Editing a minibinder against an Aspergillus thioredoxin-like protein

The target is a thioredoxin-like protein from Aspergillus.

Target sequence: MPITEITSLQELLQTLNASTPSKVIVQASAAWCKPCDAIAPHVDRLSNEYGQKSEGGGEEQENGEKKEEGGRKGEVKFVRFDIDKAADLAQELGVRAVPAFFFFSDGELVDEYKGGRVNLLQEMIGRNV

Starting binder: NKLKKKKKMTKKDIEKAVKLVLEMADEYDIFSLAYRDKNGNILLVDIEKDEDNPKRVSIDLELEQVGKTLRESADIDLEDLEDFLRKFLKRQ

Here is the predicted structure of the unmutated complex.
Amino acid sequence: MPITEITSLQELLQTLNASTPSKVIVQASAAWCKPCDAIAPHVDRLSNEYGQKSEGGGEEQENGEKKEEGGRKGEVKFVRFDIDKAADLAQELGVRAVPAFFFFSDGELVDEYKGGRVNLLQEMIGRNV
Amino acid sequence: NKLKKKKKMTKKDIEKAVKLVLEMADEYDIFSLAYRDKNGNILLVDIEKDEDNPKRVSIDLELEQVGKTLRESADIDLEDLEDFLRKFLKRQ
């Protein structure tokens, strides 16, 4: 399942309200952002690890990925927005540079990572799940 | 009719960018980011502190402007990061 694109603050609020318990990671991105392009395949991998399985079946990623033990899949919802298309959301979150990642738990912003390094992104996700 | 002119980073935007990069370097040993100023110039920053000597950093800078791109790569002392950034941005 691809990462959900949102285009407004209202869509983020709807996403946060739809999950219980909810862990949501929001990526700020832009079309001109080279570090965003570089981290994109890693964000996709993390989305499959913590987020949602592919629609094509449960065995597509056997390499070290959990096989539905304890419900780790679906533990974090991944969404993304383009700061040029969702300016209200970029302003609300105070985005100064991209990429930036905002971690919400139960509707509250509890963590963030400003930068394009997969190791630090993965550490942020791991400490909040 | 709007004429698009080549516009340098303003002094105010330089200060914002330098402050952001210094904050990031204070917070992280390694990071990559893209910053766009109000004139559409894009600063790309890639920084990694040396694992064996974290007072040394590898830095890659790129400034994309209308009609030109500036690049600089270096290994420097972390304490010189601000001056290195300012000298690079003054080359615009």

Every structure and outcome here is a computed prediction, not a lab measurement.

The first variant changes the binder's Y to M at position 28, I to Y at 30 and Y to L at 35. Loop residue Y28 rests on the target's Y113, while on the first strand I30 packs against R117 and L120, and Y35 grazes W32, R96 and A97. Binding-wise, this variant is predicted to be impaired. M28 adds the target's K114, Y30 hydrogen-bonds to N119 and L35 packs on A97, but the binder's E27 loses its salt bridge to K114. That loss may outweigh the additions. The starting design remains the parent sequence.

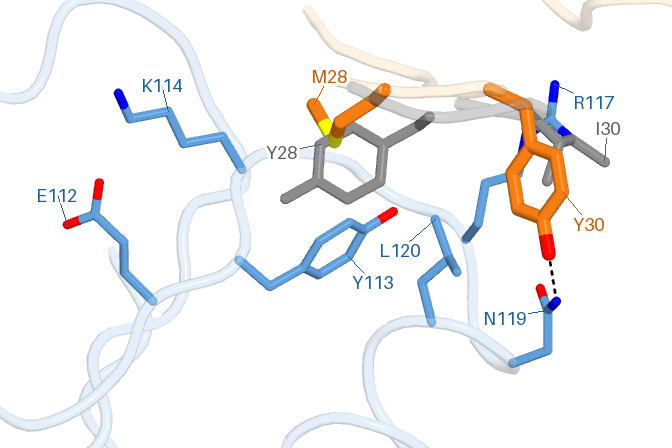
Positions 28 and 30 near the target's Y113, K114, R117 and N119, with old side chains gray, new ones orange and target residues blue. Throughout, dashed lines are the polar contacts of just the one model drawn; the text counts only contacts that most of the models share.

Next is L to F at position 20, where the first helix leans on the target's R96. For this binder, the edit is predicted to be binding-neutral. F20 keeps R96 and reaches A97, but the binder's R71 now sits near the target's K34, a like charge. The parent sequence stays.

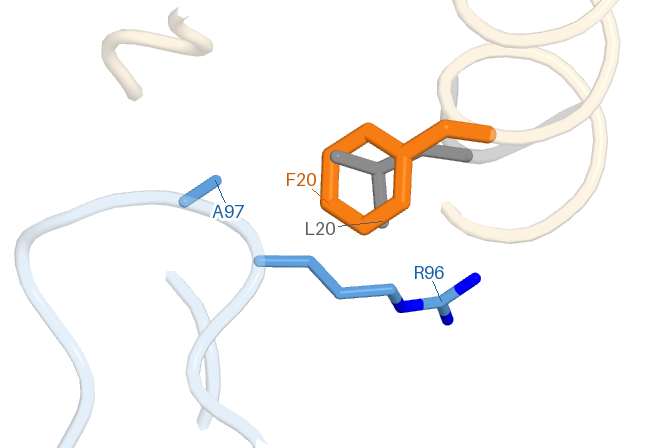
L to F at position 20, beside the target's R96 and A97.

I to G at position 30 removes the side chain lying against the target's R117 and L120. This variant is predicted to bind the target better. G30 hardly touches either residue, but the binder's F31 and I47 gain backbone hydrogen bonds to R117. Losing the bulk likely lets the backbone approach more closely. This becomes the parent sequence.

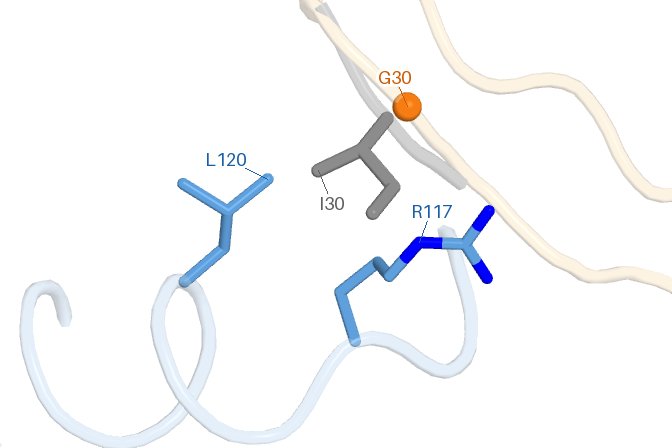
I to G at position 30, beside the target's R117 and L120.

The first strand then takes S to Y at position 32, L to I at 33 and R to K at 36. S32 pairs backbones with the target's G116, L33 packs on A97, and R36 lies on W32 while salt-bridging D84. Predicted affinity stands above that of the parent sequence. Y32 keeps the pairing and covers the target's P35, I33 adds V98 and G115, and K36 holds W32 but not D84. The binder's G30 gains a backbone hydrogen bond to Y113 as F31 loses its bond to R117. Broader nonpolar packing may explain the gain, though no edit is isolated. All three carry forward.

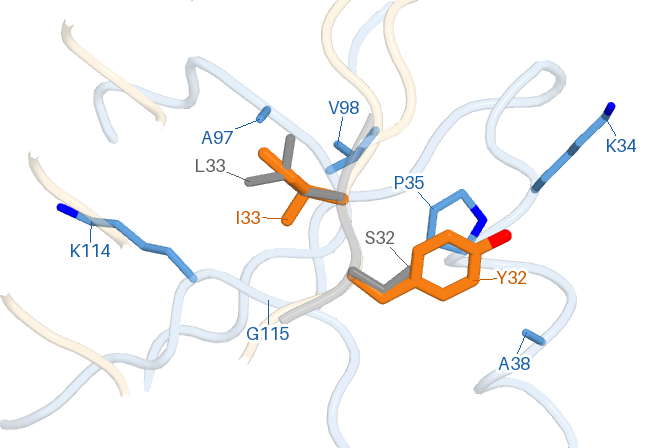
S to Y at 32 and L to I at 33, near the target's P35, A97, V98 and G115.

Y to I at position 35 replaces a ring that only brushes the target's R96 and A97. Predicted binding is essentially unchanged. I35 packs on A97 while the binder's I33 slips off V98, perhaps an even trade. The edit is not kept.

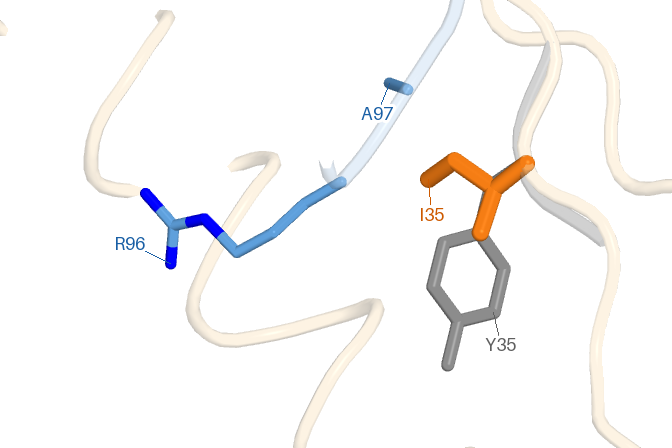
Y to I at position 35, beside the target's R96 and A97.

Another variant pairs I to Q at position 47 with E to P at 62. On the second strand, I47's backbone hydrogen-bonds to the target's R117; on the third, E62 salt-bridges K34. The pair is predicted to hinder binding severely. No reliable bound arrangement emerges, so contacts cannot explain it. Proline removes a charge and may disrupt the strand, but glutamine could also contribute.

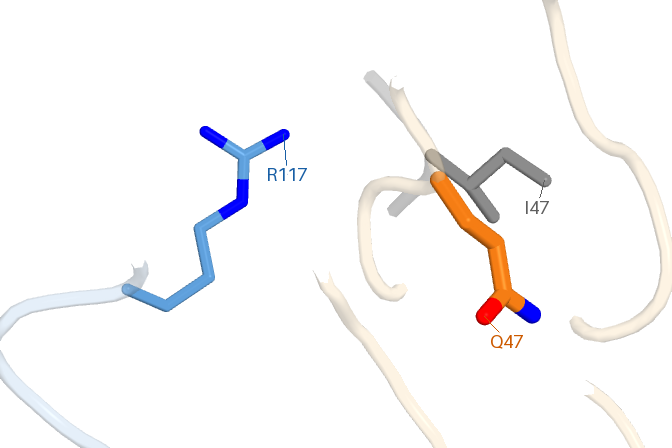
I to Q at position 47, beside the target's R117.

A to I at position 34 alters a residue that nestles against the target's W32, C33 and P35 and pairs backbones with V98. This variant is expected to bind far worse. The model cannot place it with confidence. A branched side chain likely does not fit where alanine's methyl group sits.

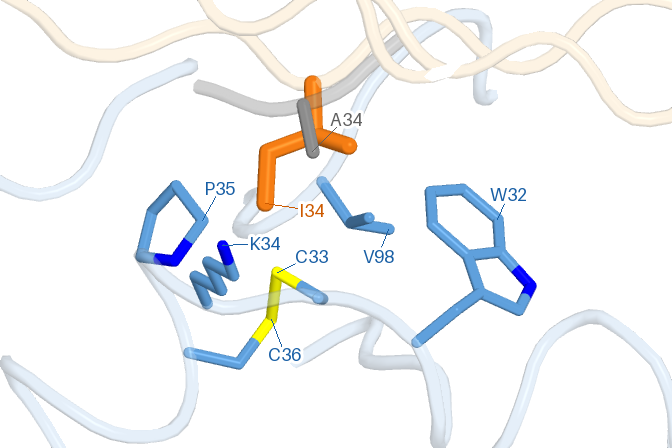
A to I at position 34, laid onto the earlier pose among the target's W32, C33, P35 and V98.

Next come Y to Q at position 28 and L to I at 44. Y28 lies on the target's Y113 and K114 and hydrogen-bonds to K114's backbone; L44 covers K34 and P35. Computed affinity stands about level with that of the parent sequence. Both replacements preserve those contacts, which probably explains the tie. Neither is kept.

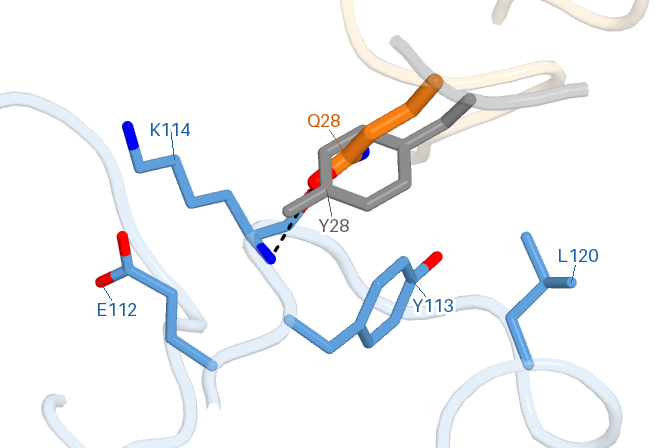
Y to Q at position 28, near the target's Y113 and K114.

The following variant has M to L at position 24 and I to F at 47. M24 packs on the target's K114 from the helix, and I47 bonds to R117 through its backbone. Binding-wise, the prediction is an improvement. Both contacts persist, while the binder's Y28 gains a hydrogen bond to E112's backbone, Y32 packs on G116 and E48 settles against R117. The benefit seems indirect, perhaps from better seating of neighboring residues. Both edits join the parent sequence.

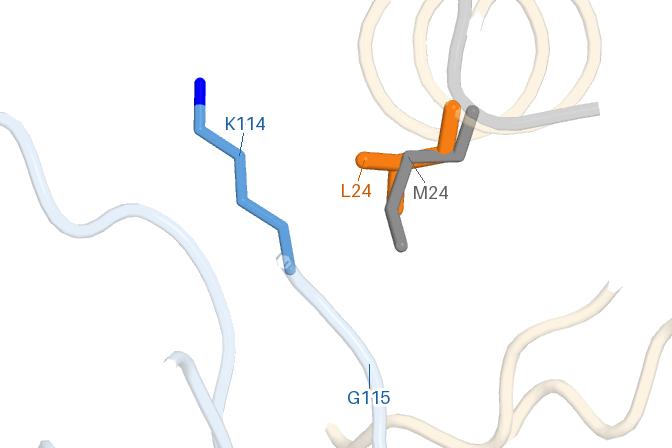
M to L at position 24, near the target's K114 and G115.

L to S at position 20 and L to M at 44 replace the leucines on the target's R96 and on K34 and P35, respectively. Together they are expected to hinder binding. M44 keeps its partners, but S20 scarcely reaches R96, and the binder's E23 loses its salt bridge there. A looser hold on R96 is a plausible cause.

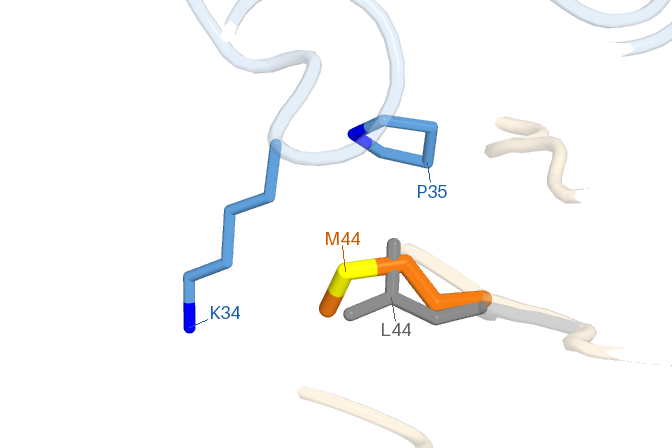
L to M at position 44, beside the target's K34 and P35.

Three leucines arrive together: A to L at position 34, K to L at 36 and I to L at 42. All the old residues touch the target's W32, and A34 also meets C33, P35 and V98. This variant is predicted to bind much worse. The binder adopts a different pose, with L34 touching only W32, and L36 and L42 making no stable contact. Crowding at 34 would fit the earlier isoleucine result.

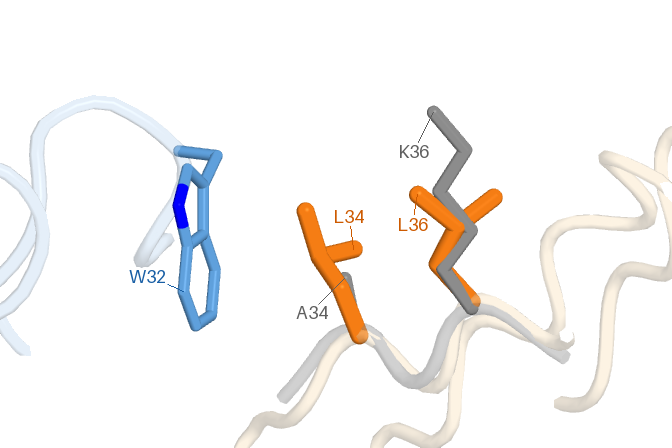
A to L at 34 and K to L at 36 near the target's W32, with the old binder laid onto the new pose.

Then come L to V at position 24, Y to G at 32 and F to H at 47. L24 packs on the target's K114, Y32 covers P35 and G116, and F47's backbone bonds to R117. Modelled affinity falls far below that of the parent sequence. The backbone bonds at 32 and 47 survive, but G32 offers no packing, V24 barely reaches K114 and the binder's Y28 leaves K114. Those bonds apparently need side-chain packing around them.

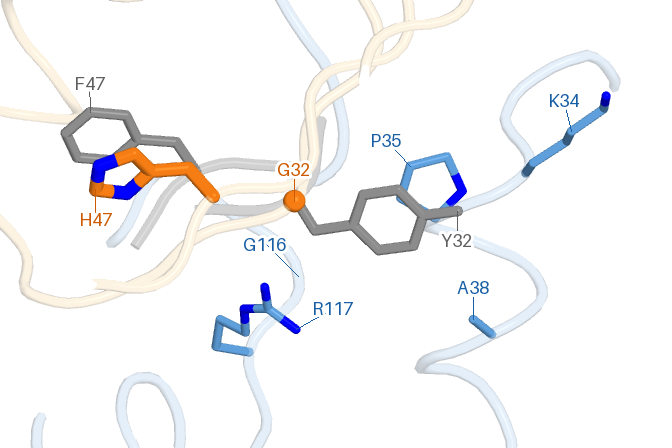
Y to G at 32 and F to H at 47, near the target's P35, G116 and R117.

The next variant makes Y to K at position 28, K to I at 36 and L to W at 44. Y28 grips the target's E112 through K114, K36 lies on W32, and L44 covers K34 and P35. Predicted binding is heavily impaired. I36 adds I83, V98 and backbone pairing with R96, and W44 adds W32 and C33. However, K28 shifts to the target's L120, and the helix loses R96 and K114. Gains on one side seem to pull the other away.

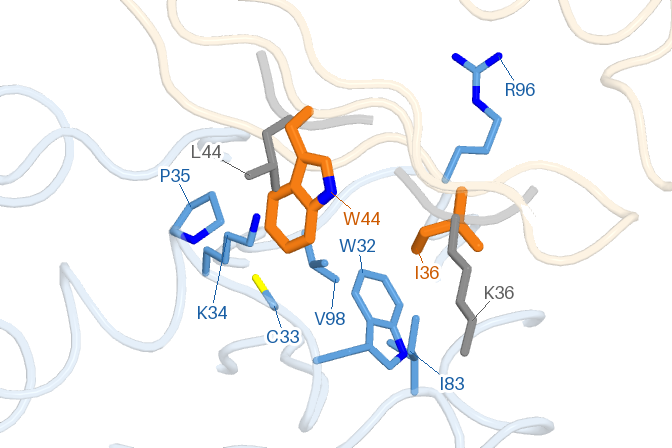
L to W at 44 and K to I at 36, near the target's W32 through P35, I83, R96 and V98.

G to P at position 30 comes with I to L at 33 and D to K at 46. G30's backbone bonds to the target's Y113, I33 packs on A97, V98 and G115, and D46 salt-bridges R117. These edits are predicted to hinder binding greatly. P30 rests on R117, L33 just grazes R96, K46 finds no steady partner, and the binder's Y32 no longer pairs with G116. Proline's missing backbone NH and a positive charge facing R117 could both be responsible.

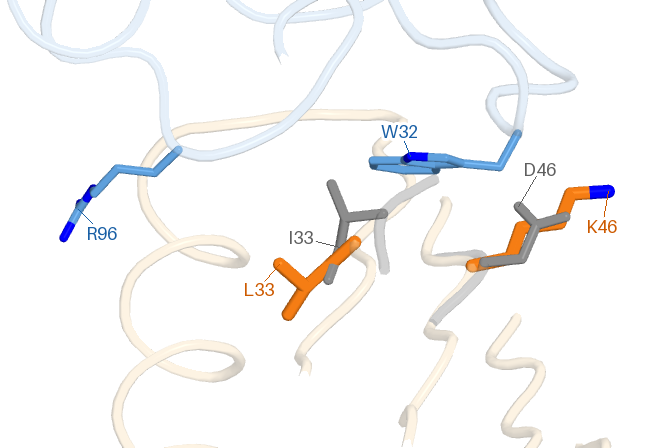
I to L at 33 and D to K at 46 with the target's W32 and R96, the old binder laid onto the new pose.

Another set is L to Y at position 24, K to I at 36 and L to Q at 44, whose old side chains touch the target's K114, W32, and K34 with P35, respectively. The variant is predicted to bind worse. Those contacts remain, and Y24 adds a hydrogen bond to K114's backbone. Yet the binder's Y28, I33 and E48 lose E112, V98 and R117, respectively, suggesting a poorer overall fit.

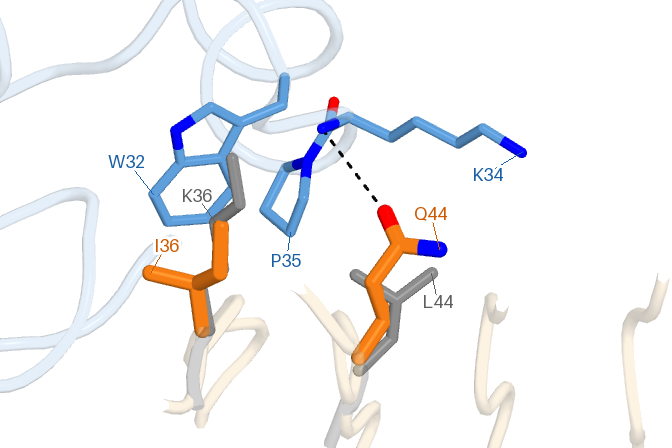
L to Q at 44 and K to I at 36, near the target's W32, K34 and P35.

L to R at position 20 joins Y to D at 28 and K to L at 36. L20 leans on the target's R96, Y28 holds E112 through K114, and K36 lies on W32. Expected affinity stands far below that of the parent sequence. L36 keeps W32, but D28 retains only Y113, R20 has no lasting contact, and the binder's E23 loses R96. Repulsion may contribute, with arginine near R96 and aspartate near E112.

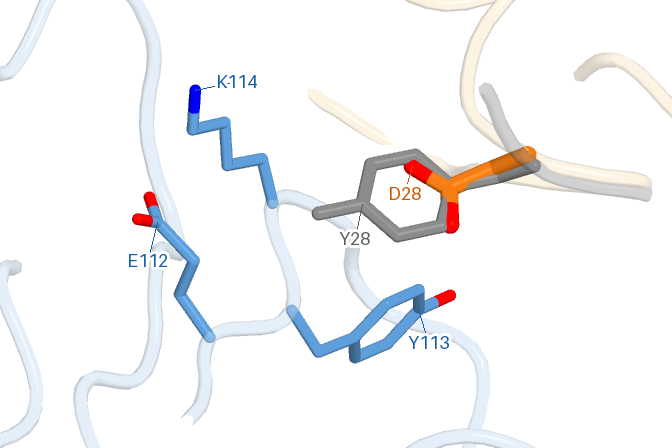
Y to D at position 28, near the target's E112, Y113 and K114.

L to M at position 20 and F to E at 47 change the residues meeting the target's R96 and R117. Binding-wise, this variant is predicted to be sharply impaired. Neither new residue holds a contact, and the binder's Y28 and G30 lose their hydrogen bonds. Glutamate beside the binder's acidic D46 and E48 might unsettle the strand, though the edits cannot be separated.

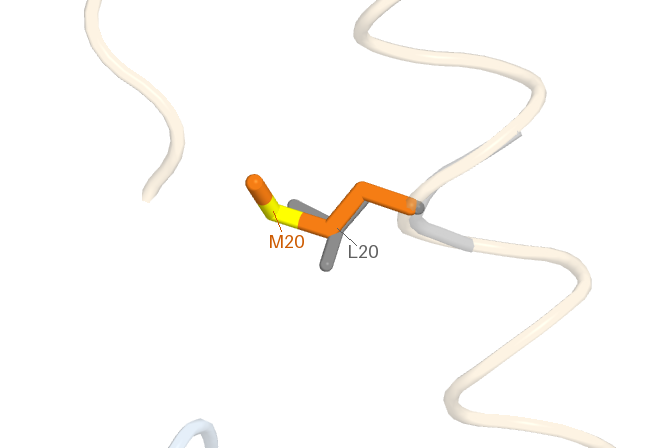
L to M at position 20, with the old binder laid onto the new pose and no target residue close enough to draw.

The best design carries L24, G30, Y32, I33, K36 and F47. It is predicted to bind far better than the start, with a confidently modelled interface.

Final binder: NKLKKKKKMTKKDIEKAVKLVLELADEYDGFYIAYKDKNGNILLVDFEKDEDNPKRVSIDLELEQVGKTLRESADIDLEDLEDFLRKFLKRQ

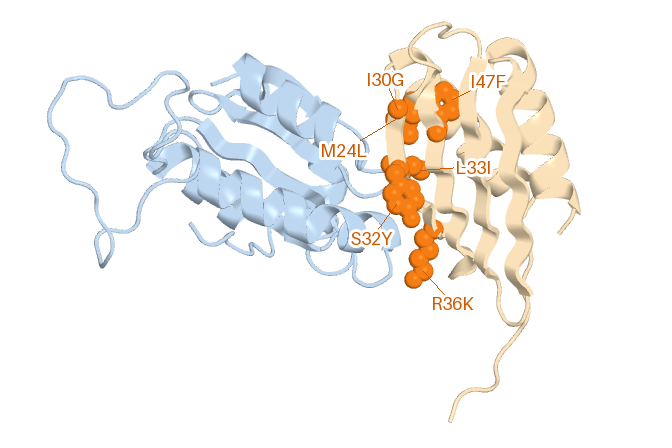
The final complex, with the target pale blue, the binder pale orange and changed side chains as orange spheres.

The predictions favor a binder strand that pairs backbones with the target's V98 and G116, with little bulk where it passes closest: glycine at binder position 30 and alanine at 34. Around these they favor packing, with Y32 on the target's P35, I33 on A97 and V98, K36 and I42 on W32, and leucine or isoleucine at 44. Leucines at 20 and 24 suit the hydrocarbon stems of the target's R96 and K114, and phenylalanine is tolerated at 20. Position 28 does well with a neutral hydrogen-bonding side chain, and 47 with a hydrophobic one.

Acidic binder residues complement the target's positive charges: E23 for R96, D46 and E48 for R117, and E62 and E64 for K34. The clearest thing to avoid is bulk at 34. Strand prolines, charges at 28, like charges facing the target's arginines and loss of the ring at 32 also look unfavorable, though each appears only alongside other edits.